Q: The target is eukaryotic translation initiation factor 5A.

Target sequence: MSDEEHQFESKADAGASKTYPQQAGTIRKGGHVLIKTRPCKVVEVSTSKTGKHGHAKCHFVAIDIFNGKKLEDIVPSSHNCDVPHVTRTDYQLIDISEDGYVSLLTENGSTKDDLKLPTDETILAQLKDGFADGKDLVVSVMASMGEEQICAVKEISGGAK

Starting minibinder: DPLLMDVIRRLENIFKWLDMVEGEVYEFEIYHEFEGYDYKADADVVKRNGIYILLYANITRLN

Co-folded model of the target and the binder:
């Protein structure tokens, strides 16, 4: 049982798609869509149709979740868009290396140490200052389409202090 | 009316993405944020002689 479950998970992971299909007309502001191969978060949606019998088209304005660039697309409402799987995982910060990498504690108790410090100056300052002050920090990591980025930092249980 | 002007600006940007058929009326439904509130704009537009004409607009605050 366990060996077969592990083997099945490995096969599913190896064959798992990075996207899933969803009809354009069902995608709302705050949803995600792939535009020009980029994982994007939708910020504006509009639809248009000609007459009572015309097919509706959706116009999306979206922001690349990693580089922040605005991208747009227009798709027939009944057509499938590729929707990227987007995950946001919180990790406890263990350490910041001299090389500019972070060490993060995973829920399994292992260490994730392959991420660099973020380039966003506000997040970077929060991370560096909080770590230097000895604060317990949680780092949020966004992952999609094979990319990862630190997107937020917050203090654990530090509201009173 | 600054809200209407913003909606018109969005429509003009949307027209760049559409190949509108001359003389056909298109019905637009636009979700727009303005000054912290969410709006739904309904607009009817026709293209005549290469010019876009706004036939109808109704804007409703959602929250």
């Amino acid at each position: 049982m366990s060996d077969e479950e592990h083997q099945f998970e490995s096969k599913a992971d190896a064959g798992a798609s990075k996207t899933y299909p969803q009809q354009a007309g069902t995608i709302r502001k705050g949803g995600h869509v792939l535009i020009k191969t980029r994982p994007c978060k939708v910020v504006e949606v509009s639809t248009s149709k000609t007459g009572k019998h015309g097919h509706a088209k959706c116009h999306f304005v979206a922001i690349d979740i990693f580089n922040g660039k605005k991208l747009e697309d227009i798709v027939p409402s009944s057509h499938n868009c590729d929707v990227p799987h987007v995950t946001r995982t919180d990790y406890q910060l263990i350490d910041i290396s001299e090389d500019g990498y972070v060490s993060l504690l995973t829920e399994n108790g292992s260490t994730k140490d392959d991420l660099k410090l973020p380039t966003d100056e506000t997040i970077l300052a929060q991370l560096k200052d909080g770590f230097a002050d000895g604060k317990d920090l949680v780092v949020s990591v966004m992952a999609s389409m094979g990319e990862e980025q630190i997107c937020a930092v917050k203090e654990i249980s530090g509201g009173a202090k | 009316d600054p809200l209407l002007m913003d909606v018109i600006r969005r429509l003009e940007n949307i027209f760049k993405w559409l190949d509108m058929v001359e003389g056909e009326v298109y019905e637009f439904e636009i979700y727009h944020e303005f000054e912290g509130y969410d709006y739904k704009a309904d607009a009817d537009v026709v293209k005549r002689n290469g010019i876009y004409i706004l036939l109808y607009a109704n804007i409703t605050r959602l929250n």

Every structure and binding effect here is a computer prediction rather than a measurement. What does E29N do in the first trial?

A: It is predicted to boost binding greatly and is carried forward. On the binder's first strand, Glu29 pairs with target Thr47 through the backbone. Asn29 keeps that pairing and adds a hydrogen bond to Thr47, so its short, neutral amide may suit this spot. Elsewhere, binder Ile30 gains packing against target Glu44, while binder Val25 and Glu33 lose their bonds to target Gly51 and Lys29, respectively.

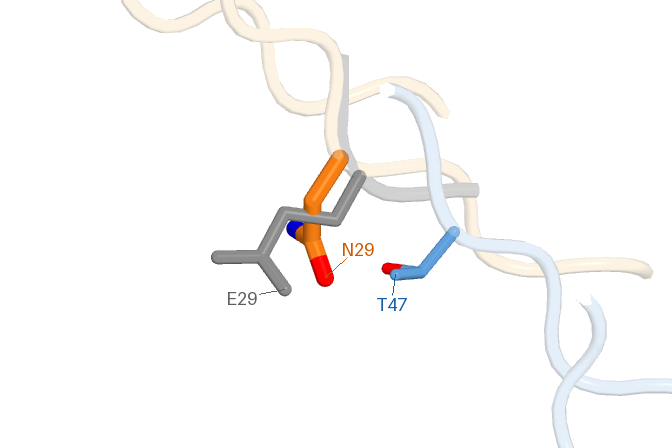
E29N beside target Thr47, with the old side chain gray, the new one orange and the target blue. In every panel, a dashed line is a polar contact in that particular model; the discussion ignores those that don't recur across predictions.

Q: What about Y31S+E33W, further along that strand?

A: The pair scores far below the incumbent, and no reliable binding arrangement emerges. Binder Tyr31 normally pairs with the backbone of target Val45, while Glu33 grazes target Lys29. Serine may support the strand poorly, or tryptophan may be too bulky.

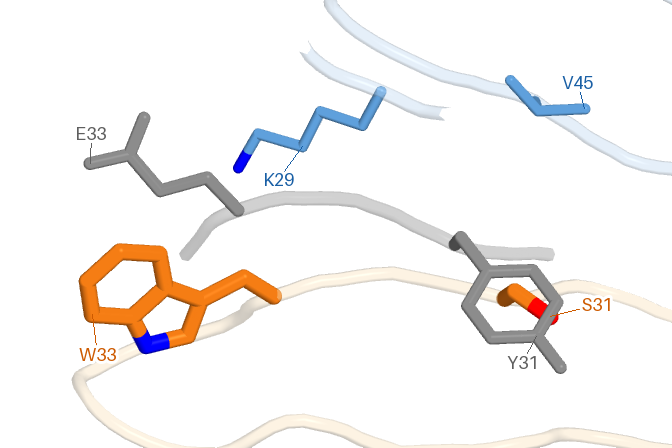
Y31S+E33W with target Lys29 and Val45.

Q: How does H32F+N58E fare?

A: Predicted affinity is higher, and both swaps join the incumbent. Binder His32 rests against target Glu44, whereas Phe32 only brushes Lys29, Val43 and Glu44. Position 58, on the third strand, makes no lasting target contact either way. Binder Trp17 gains a hydrogen bond to target His59, and Asn29 loses its extra one to target Thr47. Neither swap can be credited alone.

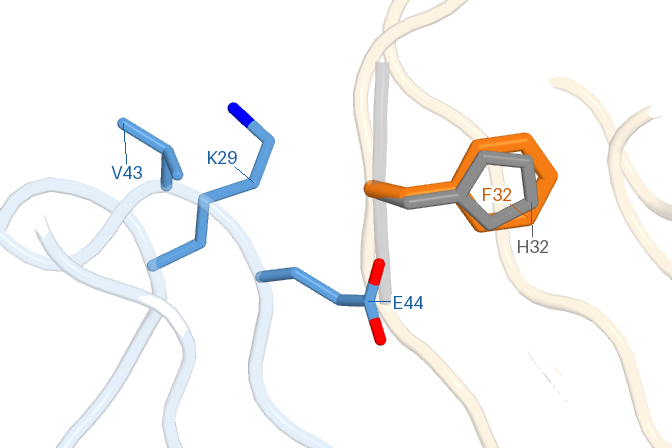
H32F near target Lys29, Val43 and Glu44.

Q: And E27A+D38G?

A: This is expected to hurt badly, and the binder's placement becomes uncertain. In the incumbent, Glu27 pairs with the backbone of target Lys49, and Asp38, on the second strand, forms a salt bridge with target Lys29. Glycine cannot make that bridge and may loosen the sheet, though the alanine could also contribute.

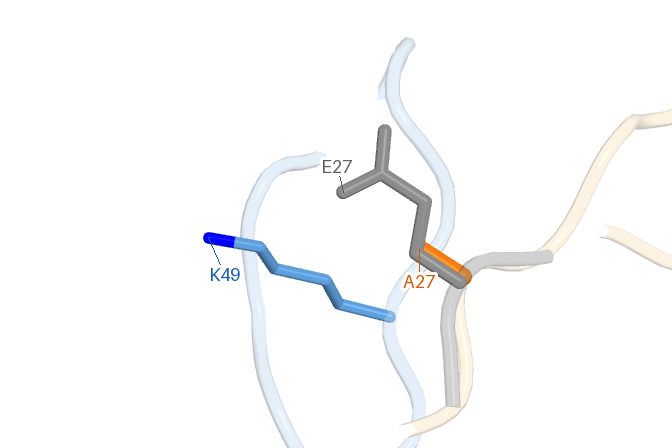
E27A beside target Lys49.

Q: What happens with N29E+Y39R?

A: It is predicted to be neutral, so the incumbent stays. Binder Glu29 keeps the backbone bond to target Thr47, and neither residue at 39 steadily touches the target. Asn29 has already lost its extra hydrogen bond, which may be why reverting it shows no cost here.

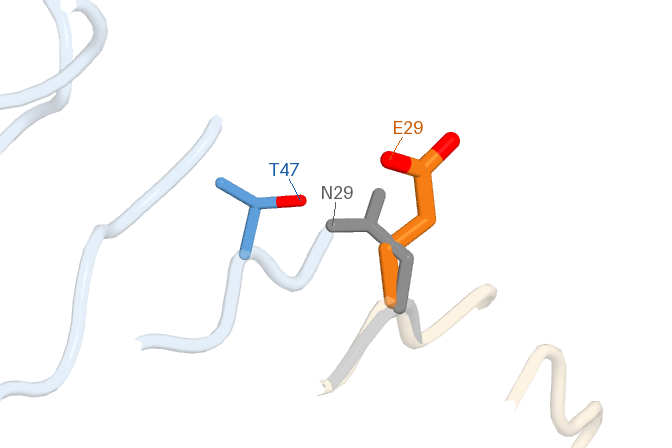
N29E beside target Thr47.

Q: What does I30Y do?

A: Predicted affinity is much lower. Binder Ile30 lies against target Glu44 and Ser46, and tyrosine keeps both contacts while adding a hydrogen bond to Glu44. However, despite new bonds elsewhere, binder Arg10 and Tyr31 lose packing, and Trp17 loses its bond to target His59. The larger ring seems to unsettle its neighbors.

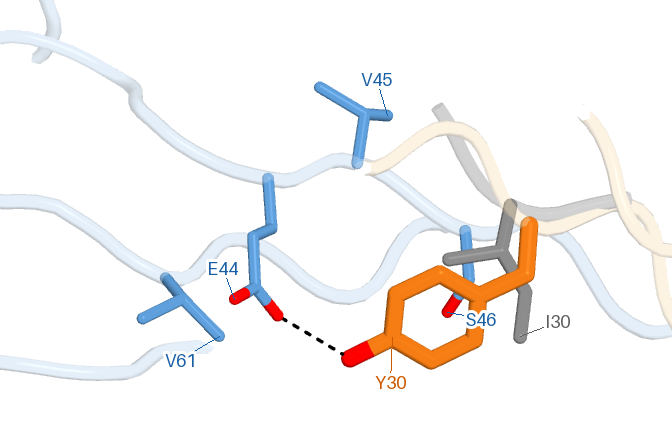
I30Y among target Glu44, Val45, Ser46 and Val61.

Q: How about I14L+D38Y?

A: Together they are predicted to diminish binding sharply. On the binder's helix, Leu14 keeps isoleucine's contact with target His59 and also reaches Ser46. Binder Tyr38 leans on target Lys29 but gives up the salt bridge. That lost charge pairing is a plausible cause, although binder Arg10 and Ile30 also stop packing against target Glu44.

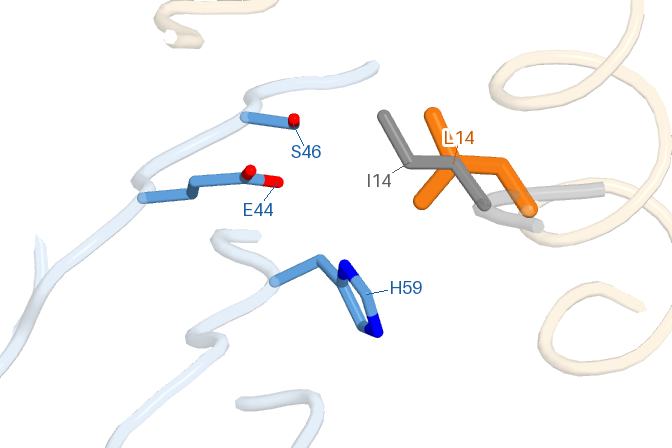
I14L with target Glu44, Ser46 and His59.

Q: What comes of W17H+E27S?

A: It scores below the incumbent. From the helix, binder Trp17 spreads over target His59, Glu72, Asp73 and Ile74, hydrogen bonding to His59 and Glu72. The smaller histidine retains only Ile74. Binder Ser27 preserves the backbone bond to target Lys49, so losing the broad indole ring is the likelier explanation.

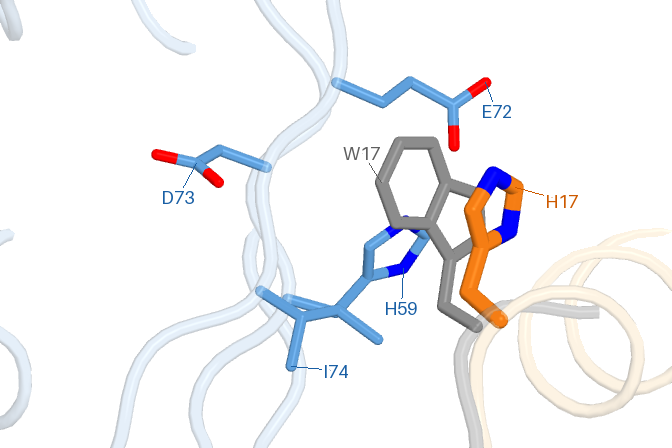
W17H with target His59, Glu72, Asp73 and Ile74.

Q: And Y26W?

A: Predicted affinity is about unchanged, and the swap is not kept. On the first strand, binder Tyr26 sits against target Thr50. Tryptophan extends that contact to Ser48 and Lys49, but the added coverage apparently buys nothing.

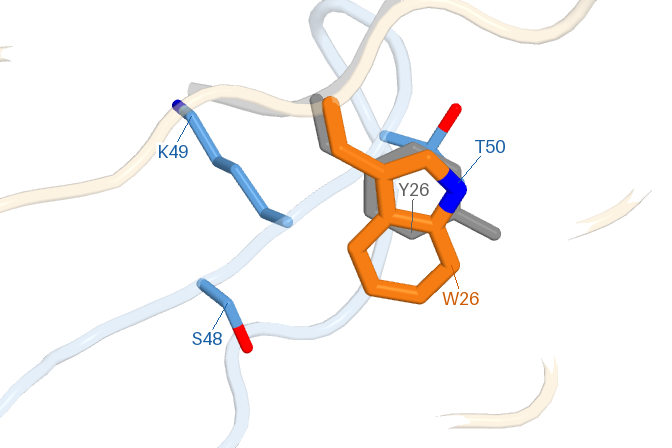
Y26W alongside target Ser48, Lys49 and Thr50.

Q: What is the result for E24A+Y31I?

A: The pair scores level with the incumbent, which stays. In a binder loop, Glu24 hydrogen bonds to target Thr50, which alanine hardly reaches. Binder Ile31 keeps the backbone bond to target Val45, while its packing shifts from Val45 to Lys29. Isoleucine favors strands, which may help it stand in for tyrosine.

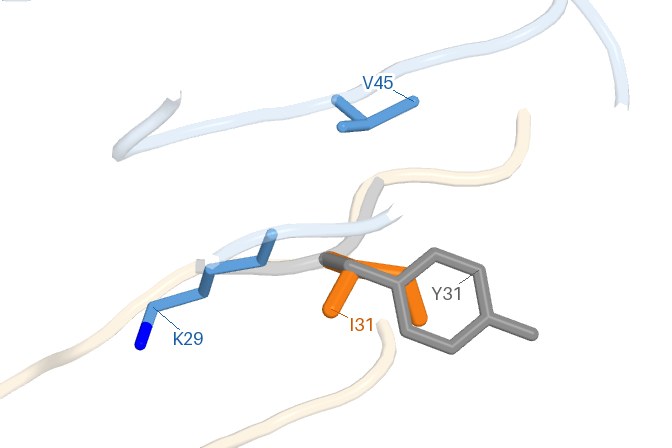
Y31I near target Lys29 and Val45.

Q: How does I14T+N29E compare?

A: It is expected neither to help nor to hurt, and is set aside. Binder Thr14, branched like isoleucine, still meets target His59 and adds hydrogen bonds to Ser46 and His59. Binder Glu29 holds the backbone pairing with target Thr47. The new bonds may only repay the cost of taking a hydroxyl out of water.

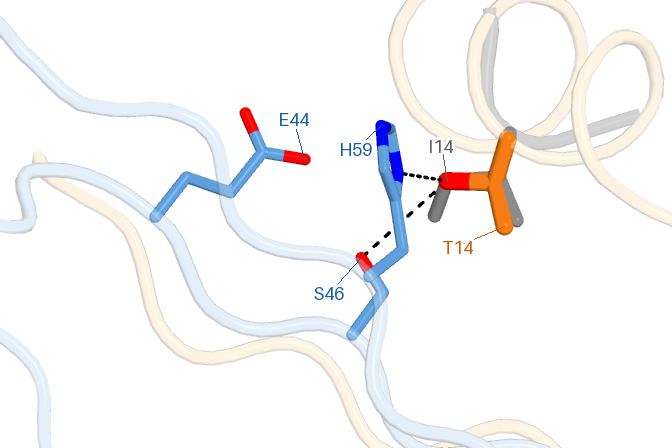
I14T with target Glu44, Ser46 and His59.

Q: What about R10F+F28E?

A: This trial is predicted to be strongly deleterious, with no dependable model of the complex. The incumbent's helix uses Arg10 to pack against target Glu44 and form a salt bridge with it, while its Phe28 lies on target Ser48. Losing either the positive charge or the aromatic packing could be responsible.

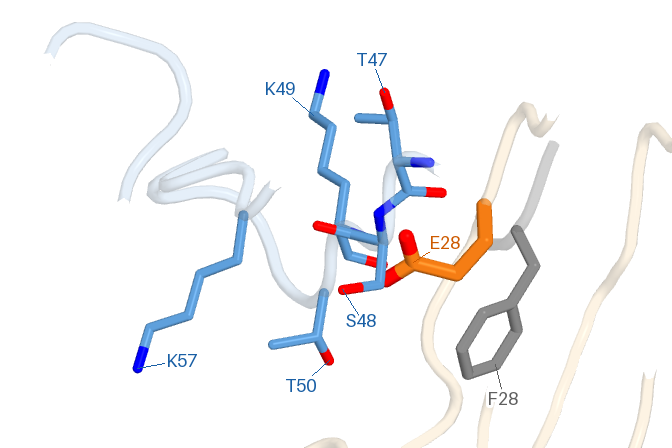
F28E laid onto the earlier design's pose, with target Thr47, Ser48, Lys49, Thr50 and Lys57.

Q: And R10Y+Y26R?

A: It scores far below the incumbent. Binder Tyr10 contacts target Glu44 and hydrogen bonds to Ser46 and His59, while binder Arg26 keeps the contact with target Thr50 and adds a bond to Ser48. Yet the salt bridge to Glu44 is gone, and binder Asp6 now sits near that like charge. Extra hydrogen bonds seem unable to replace the charge match, though neither swap is tested alone.

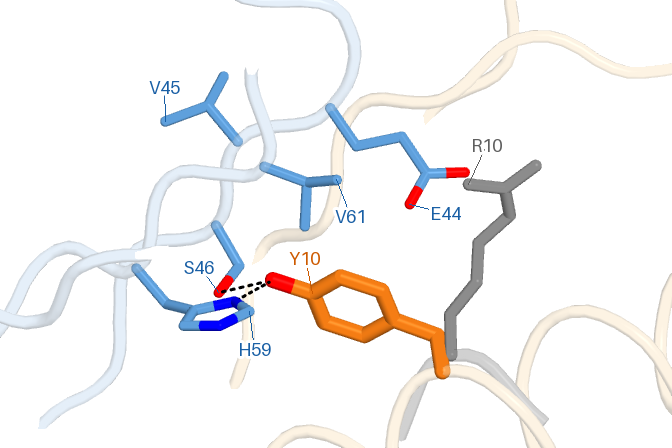
R10Y among target Glu44, Val45, Ser46, His59 and Val61.

Q: What does Y31F do?

A: The swap is predicted to be neutral, so Tyr31 remains. Binder Phe31 reproduces both the backbone bond and the packing with target Val45, suggesting that the hydroxyl is dispensable.

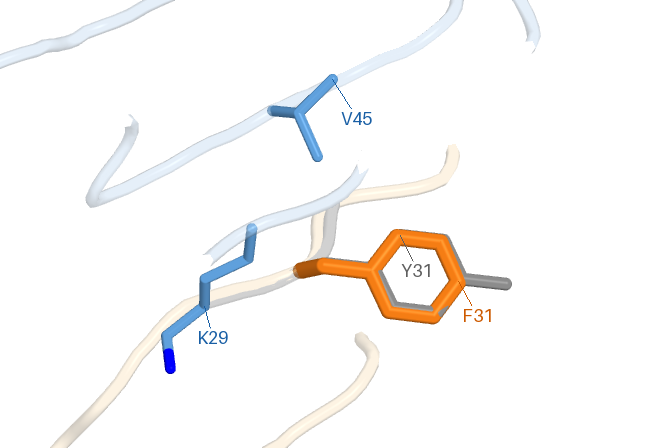
Y31F near target Lys29 and Val45.

Q: How about F32I, next door?

A: It is expected to hurt severely, and the binder can no longer be placed with confidence. Binder Phe32 only skims target Lys29, Val43 and Glu44, so its contacts do not explain the drop. The ring may instead support the binder's own fold.

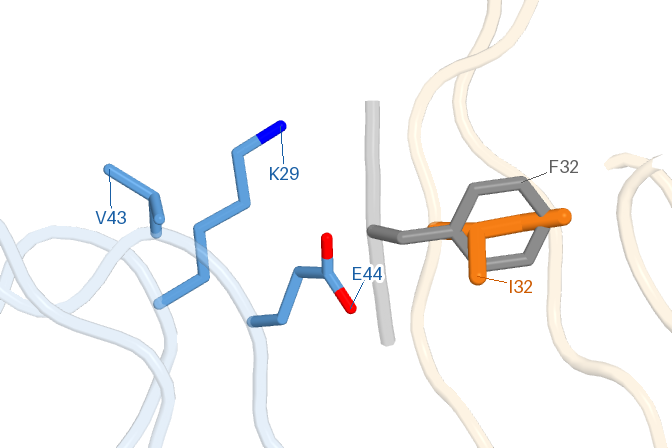
F32I near target Lys29, Val43 and Glu44.

Q: And E33D?

A: Predicted affinity holds steady, and the incumbent is retained. Both acids make only glancing contact with target Lys29 and Val43, so shortening this side chain probably matters little.

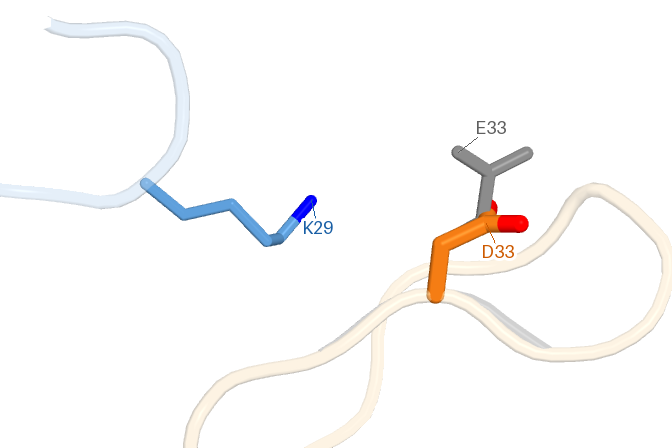
E33D beside target Lys29.

Q: Which design is best overall?

A: The one carrying E29N+H32F+N58E, which scores far above the start and has a confidently predicted interface.

Its sequence: DPLLMDVIRRLENIFKWLDMVEGEVYEFNIYFEFEGYDYKADADVVKRNGIYILLYAEITRLN

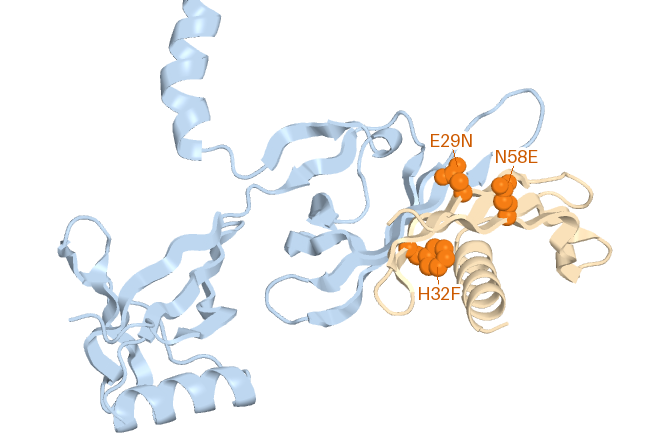
The whole final complex, with the target pale blue, the binder pale orange and side chains that differ from the start as orange spheres.

Q: What does this target want from a binder?

A: The predictions favor a strand whose positions 27, 29 and 31 pair with the backbone of target Lys49, Thr47 and Val45. Asparagine suits 29, though its advantage seems to depend on context, and 31 accepts tyrosine, phenylalanine or isoleucine. In between, binder Phe28 covers target Ser48, and a compact Ile30 fits target Glu44 and Ser46. Phe32 is worth keeping despite its light contact.

From the helix, they favor a broad, hydrogen-bonding Trp17 over target His59, Glu72 and Ile74, with isoleucine or threonine at 14. They also favor matched charges, with binder Arg10 facing target Glu44 and binder Asp38 facing target Lys29, although the evidence for these residues and Phe28 comes from paired swaps.

The changes they disfavor are removing those charges, shrinking Trp17, and placing tyrosine at 30 or isoleucine at 32. Added contacts alone do not reliably raise predicted affinity.